# Mutational analysis of a minibinder against MraZ

The target is the transcriptional regulator MraZ from Pseudomonadota.

Target sequence: MAKTEFMGSSPLTLDGKGRLAIPARVREVLETLGATELVVTKHPDGPVLIFPPAAWAKVAEQIAALPMDAAPIKRFFVGNATEVQPDASSRILIPPELRRYAGLERDVMLLGMLTHLELWDEQRYRDHEDTVAKNALSALPETARKLVF

Starting binder sequence: ELAEILREFPRFSPDQQRQVMRIILYLIQNGVDPDERAEAYEAMERVANGDVTEAEVDAFLRRFQ

Predicted starting complex, target first:
């Protein structure tokens, strides 16, 4: 079974320069994919998105196909995208502007999302998960009938 | 339609913008069939009109995860 998908969660620490050490299981997937760089950008819920090149190319193609009046969407996802390369110690630098956006200081949570990764501030991630669970429970009877269709 | 929603996007509140972007990101990251796409467009229209809460958008997106 080839490891081509990112799964699981990893509590990690950024160093003082804002670098993230890539966990071994993530490195194994990147090696299988032949990825020598990554693309980082914003997620609207606050975390940093991290893509291997092939996955980013698919996303960028879909964004490029959006109508001309989609400039704010393109600016958010593509305009804030940066290529990063792992250093000799398998660390990537999370750009300062993305660290500010996501509130990344020290304790972070790296999530596998099959084709890509999400990088959260750990406390924001836990608060987000609590809010999502609370919202799903409180809204489910009404929301399920209206939004599920 | 999507183009109509995108034309009005700058006038949405910050929260509406966030919810619309969440739905758009899901669409572009995942292959969706025409029915799922239509449902997502309808959800974005309801967000734009203030007819749906964040909790309802959360529940909607969980259907696709």

All structures are predicted, and each effect comes from comparing modelled interfaces rather than from measurement.

## Round 1: R62L

Predicted affinity after R62L stands level with that of the starting design, which remains the template. Binder Arg62, in helix 4, only grazes target Val132 and Ala136, and leucine merely brushes Ala136, so little seems to be at stake.

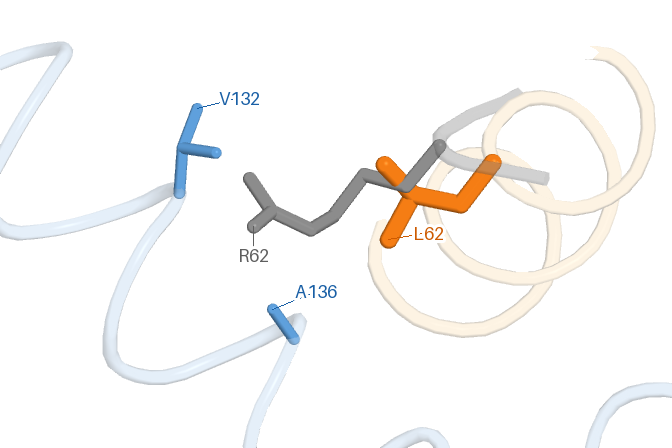
R62L beside target Val132 and Ala136, with the old side chain gray, the new one orange and target residues blue. Here and below, any dashes link polar atoms that lie close in one sampled model; only those that persist from model to model count as bonds in the text.

## Round 2: M21L, L25F and A55G

After M21L, L25F and A55G, the binder is predicted to hold the target more tightly, and it becomes the template. In binder helix 2, Leu21 keeps methionine's contacts with target Pro44, Ile73 and Phe76. Binder Phe25 retains target His43, Leu49 and Phe77 while exchanging Pro44 for Phe51. In helix 4, Gly55 largely gives up target Asn135. No single mutation can be credited.

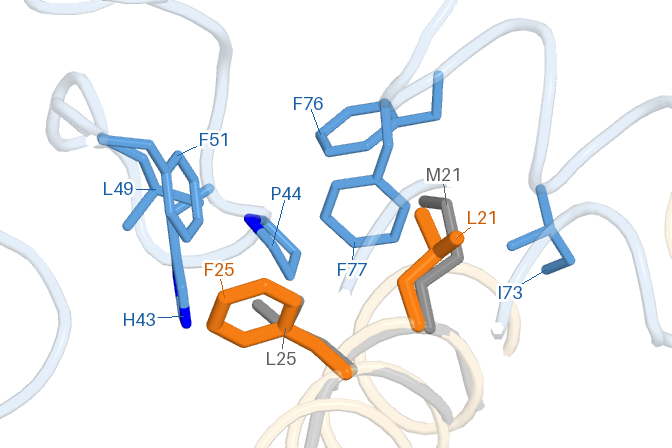
L25F and M21L among target His43, Pro44, Leu49, Phe51, Ile73, Phe76 and Phe77.

## Round 3: I28L and Q29V

Tighter binding is computed for I28L with Q29V, and both are carried forward. Binder Leu28 keeps target Gln62 and Ile63 but loses Val59. Binder Val29 still rests against target His116, without glutamine's hydrogen bonds to Thr115 and His116. The pose shifts, bringing binder Phe25 against target His116 and parting binder Leu21 from target Ile73. A better nonpolar fit may outweigh the lost hydrogen bonds.

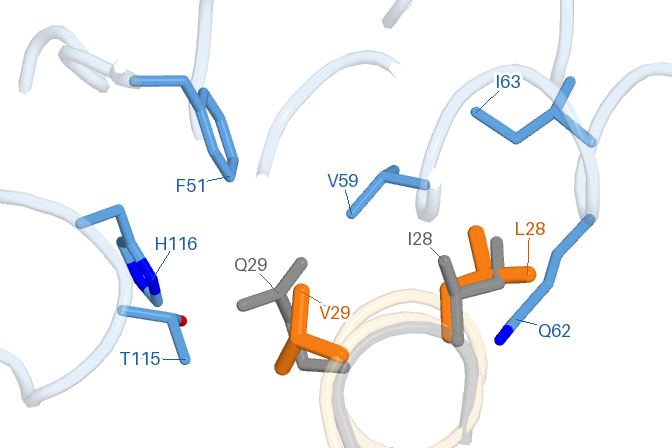
I28L and Q29V with target Phe51, Val59, Gln62, Ile63, Thr115 and His116.

## Round 4: E4N and R62L

Following E4N and R62L, modelled binding is essentially unaltered, and the template stays. Binder position 4 has no stable target contact with either side chain, while position 62 continues to skim target Val132 and Ala136.

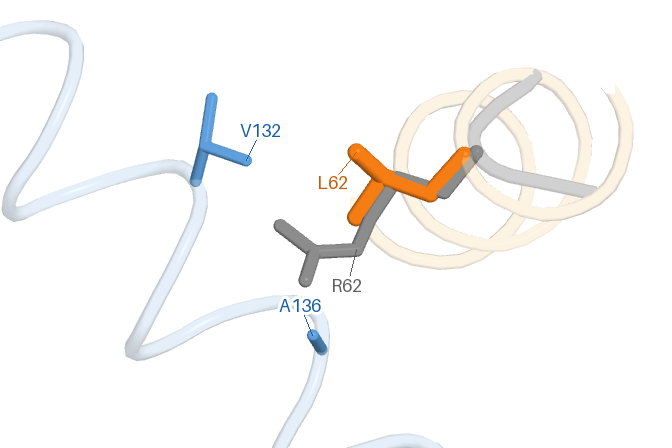
R62L near target Val132 and Ala136.

## Round 5: D58W

Carrying D58W, the modelled complex appears less stable than the template, and the mutation is dropped. Binder Asp58 hydrogen-bonds to target Asn135, whereas tryptophan lies against Val132. The salt bridge from binder Arg18 to target Asp45 also disappears. The new packing probably fails to repay these polar losses.

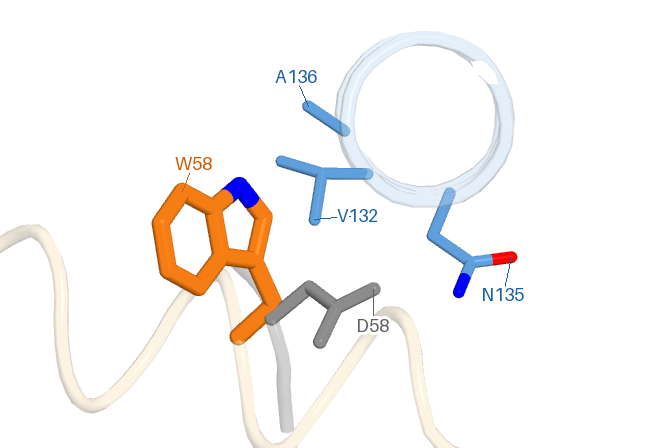
D58W with target Val132, Asn135 and Ala136.

## Round 6: L21Y

The predicted consequence of L21Y is greatly weakened binding, so the template is kept. Binder Leu21 sits against target Pro44 and Phe76. With tyrosine the binder cannot be placed reliably, leaving no new contacts to interpret. A nonpolar site that accepts methionine and leucine plausibly cannot accommodate a bulky ring with a hydroxyl group.

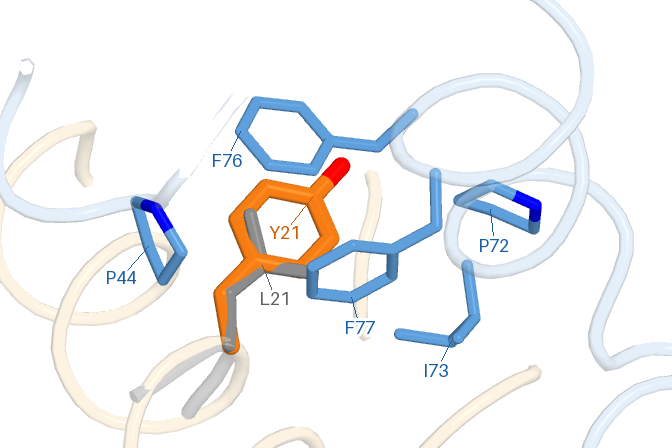
L21Y with target Pro44, Pro72, Ile73, Phe76 and Phe77.

## Round 7: Y26A, L27M and Y41T

Predicted affinity after Y26A, L27M and Y41T stands above that of the template, which this variant replaces. None of the new side chains steadily touches the target; previously, only binder Leu27 grazed target Gln62. The pose shifts, however, and binder Leu6, Leu21 and Ala43 gain contacts with target Pro67, Phe77 and Phe149, respectively. The benefit seems indirect and cannot be assigned to one mutation.

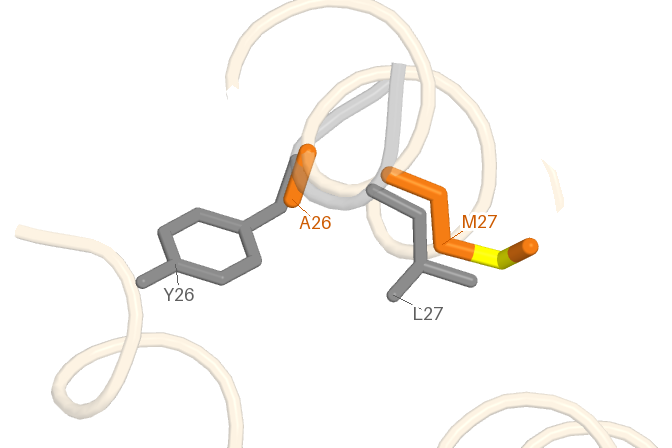
L27M and Y26A, with no target residue close enough to draw.

## Round 8: Q19A and D51N

After Q19A and D51N, the binder is expected to hold the target more loosely than the template does, and neither is retained. Both positions, in helix 2 and a loop, lack stable target contacts before and after. Binder Arg46 loses target Phe149, but the contacts offer no clear explanation.

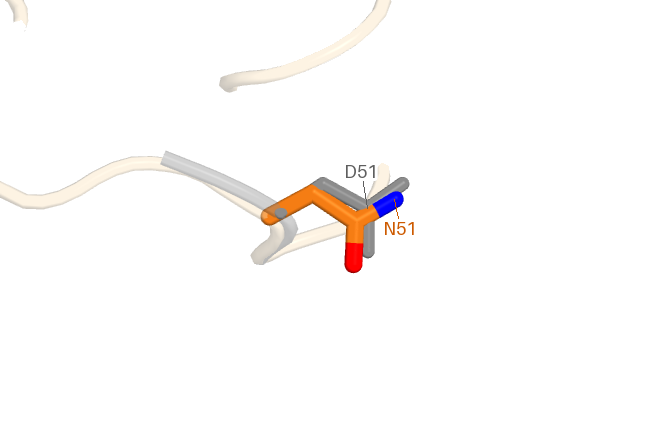
D51N, with no target residue within drawing range.

## Round 9: A59L

Essentially unaltered binding is computed for A59L, leaving the template in place. Binder position 59 trades a marginal contact with target Leu147 for another with Ala139. Binder Ala43, Arg46 and Phe60 all lose target Phe149 without evident cost.

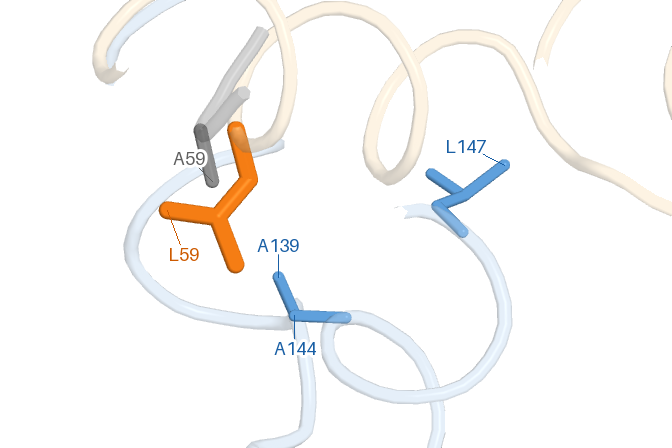
A59L near target Ala139, Ala144 and Leu147.

## Round 10: A3E, A43L and A59L

Following A3E, A43L and A59L, predicted binding is about the same, and the template stays. Binder Glu3 keeps alanine's contact with target Pro67. Binder Leu59 and Asp58 gain target Leu140 and Val132, respectively, while binder positions 43, 46 and 60 lose target Phe149. These changes may cancel or simply matter little.

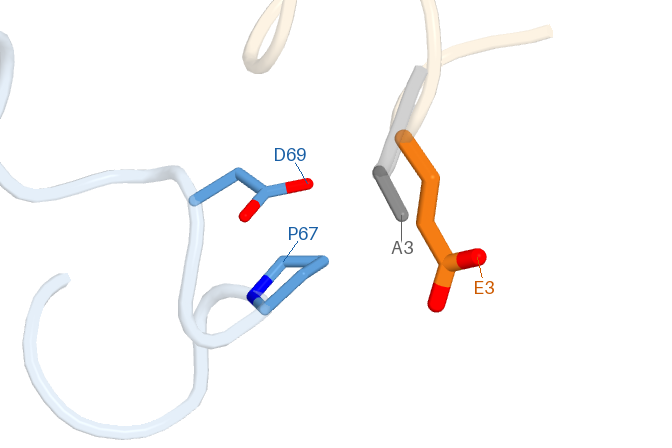
A3E beside target Pro67 and Asp69.

## Round 11: L2K

Carrying L2K, the predicted complex appears less stable than the template, so leucine is retained. Binder Leu2, in helix 1, lies against target Pro67, whereas lysine finds no steady partner. Contacts with target Phe149 also vanish, but their loss is tolerated in round 9, making lost nonpolar packing against the proline the likelier cause.

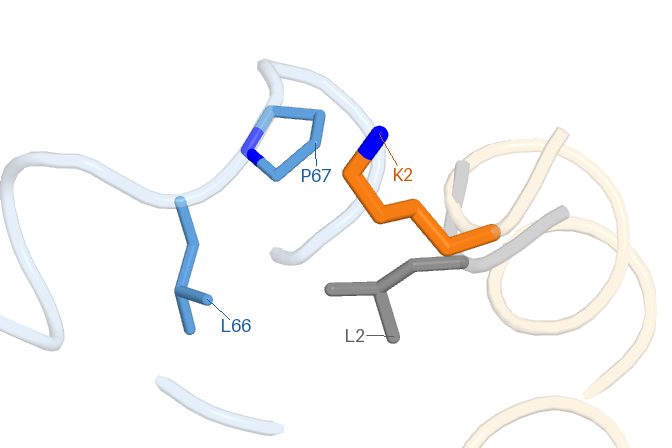
L2K beside target Leu66 and Pro67.

## Round 12: A3E and G31D

The computed consequence of A3E and G31D is preserved binding, and neither is adopted. Binder Glu3 touches target Met68 as well as Pro67, and binder Asp31 newly brushes target Gln62. Binder Arg7 exchanges its salt bridge to target Asp69 for contact with Met68, suggesting that this bridge is replaceable.

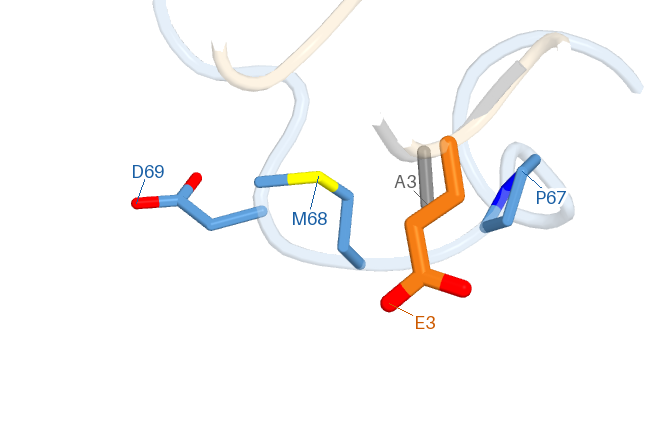
A3E with target Pro67, Met68 and Asp69.

## Round 13: A3E and D33S

Predicted affinity after A3E and D33S stands level with that of the template, which is kept. Binder Glu3 maintains contact with target Pro67 but approaches the like-charged Asp69, apparently without net penalty. Binder loop position 33 has no steady target contact in either form.

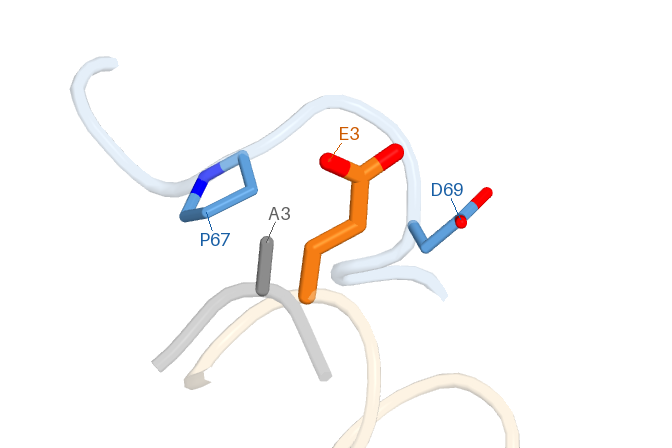
A3E near target Pro67 and Asp69.

## Round 14: F25L

After the reversion F25L, the binder is predicted to grip the target more tightly, and it becomes the template. Binder Leu25 keeps target His43, Leu49 and Phe77 while releasing Phe51 and His116, and binder Val29 now reaches target Phe51. The smaller side chain may let its neighbour settle better. Phenylalanine could have been a passenger in round 2, or useful only before the later mutations.

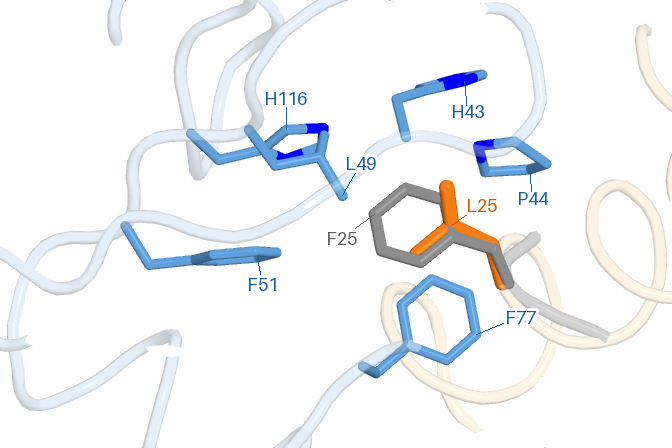
F25L among target His43, Pro44, Leu49, Phe51, Phe77 and His116.

## Round 15: D58L and F60V

Weaker binding is computed for D58L with F60V, and both are discarded. Binder Asp58, by now only grazing target Asn135, gives way to a leucine that skims target Val132. Binder Val60 loses phenylalanine's contact with target Phe149, and binder Pro10 leaves target Pro72. Either mutation could be responsible, perhaps by disturbing helix 4.

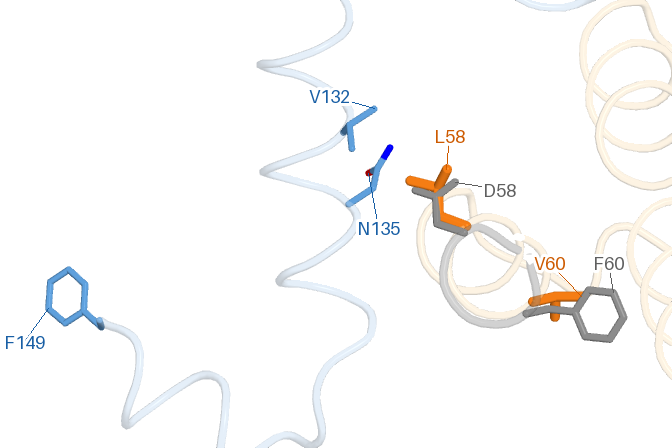
D58L and F60V with target Val132, Asn135 and Phe149.

## Round 16: D51N

Following D51N alone, modelled binding is effectively unaltered, and the template stays. Neither side chain engages the target. This points to Q19A, or the combination, as the liability in round 8, although the template has since changed.

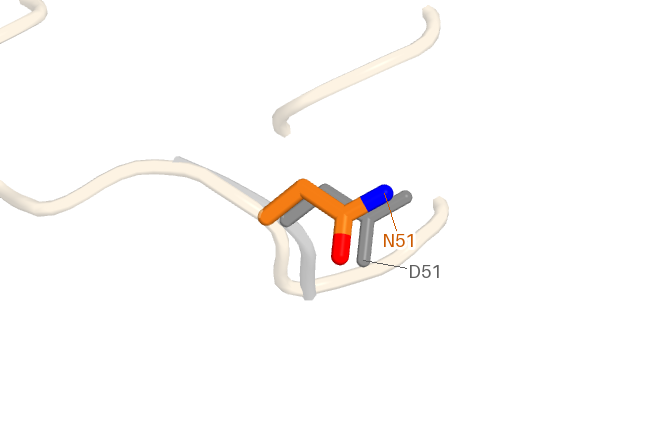
D51N, with no target residue near enough to show.

## Round 17: A59L

Carrying A59L, the modelled complex appears about as stable as the template, and the mutation is not kept. Binder Leu59 meets target Thr143, replacing alanine's faint contact with Leu147, while binder Pro10 loses target Pro72. Leucine finds a different partner each time it is tried, suggesting that no defined pocket receives it.

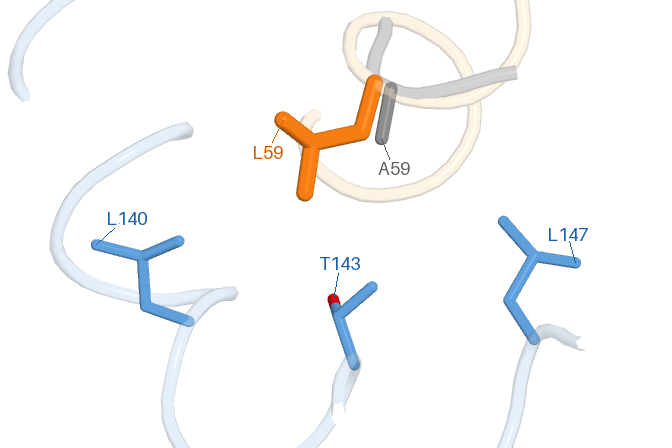
A59L with target Leu140, Thr143 and Leu147.

## The final design

The best design is the template from round 14, which carries M21L, Y26A, L27M, I28L, Q29V, Y41T and A55G. It is predicted to bind far better than the starting design, with a confidently modelled interface.

Final binder sequence: ELAEILREFPRFSPDQQRQVLRIILAMLVNGVDPDERAEATEAMERVANGDVTEGEVDAFLRRFQ

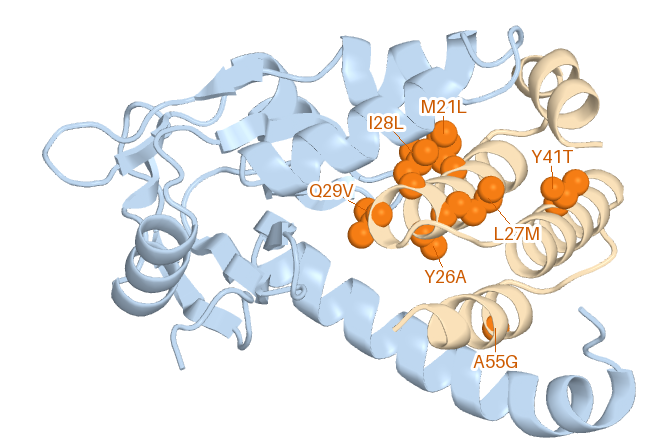
The final complex, with the target pale blue, the binder pale orange and side chains that differ from the start as orange spheres.

## What MraZ wants from a binder

The predictions favor an aliphatic face of moderate bulk on binder helix 2. Leu21 meets target Pro44, Phe76 and Phe77; Ile24 meets target Ile73; and Leu25 meets target His43, Leu49 and Phe77. Further along, Leu28 covers target Val59, Gln62, Ile63 and Phe77, and Val29 reaches target Phe51 and His116. Binder Arg18 and Arg22, neither tested by mutation, flank this face with salt bridges to target Asp45.

On helix 1, the predictions favor nonpolar Leu2 against target Pro67, with binder Leu6, Phe9 and Pro10 extending coverage towards target Pro72 and Ile73. Binder position 3 accepts alanine or glutamate. On helix 4, Asp58 and Phe60 are best retained, while leucine at 59 or 62 adds no predicted affinity.

The changes to avoid are tyrosine at binder position 21 above all, then lysine at 2, tryptophan at 58, and the pairs D58L with F60V and Q19A with D51N. Positions without direct target contacts also deserve attention, since mutating them can move predicted binding in either direction.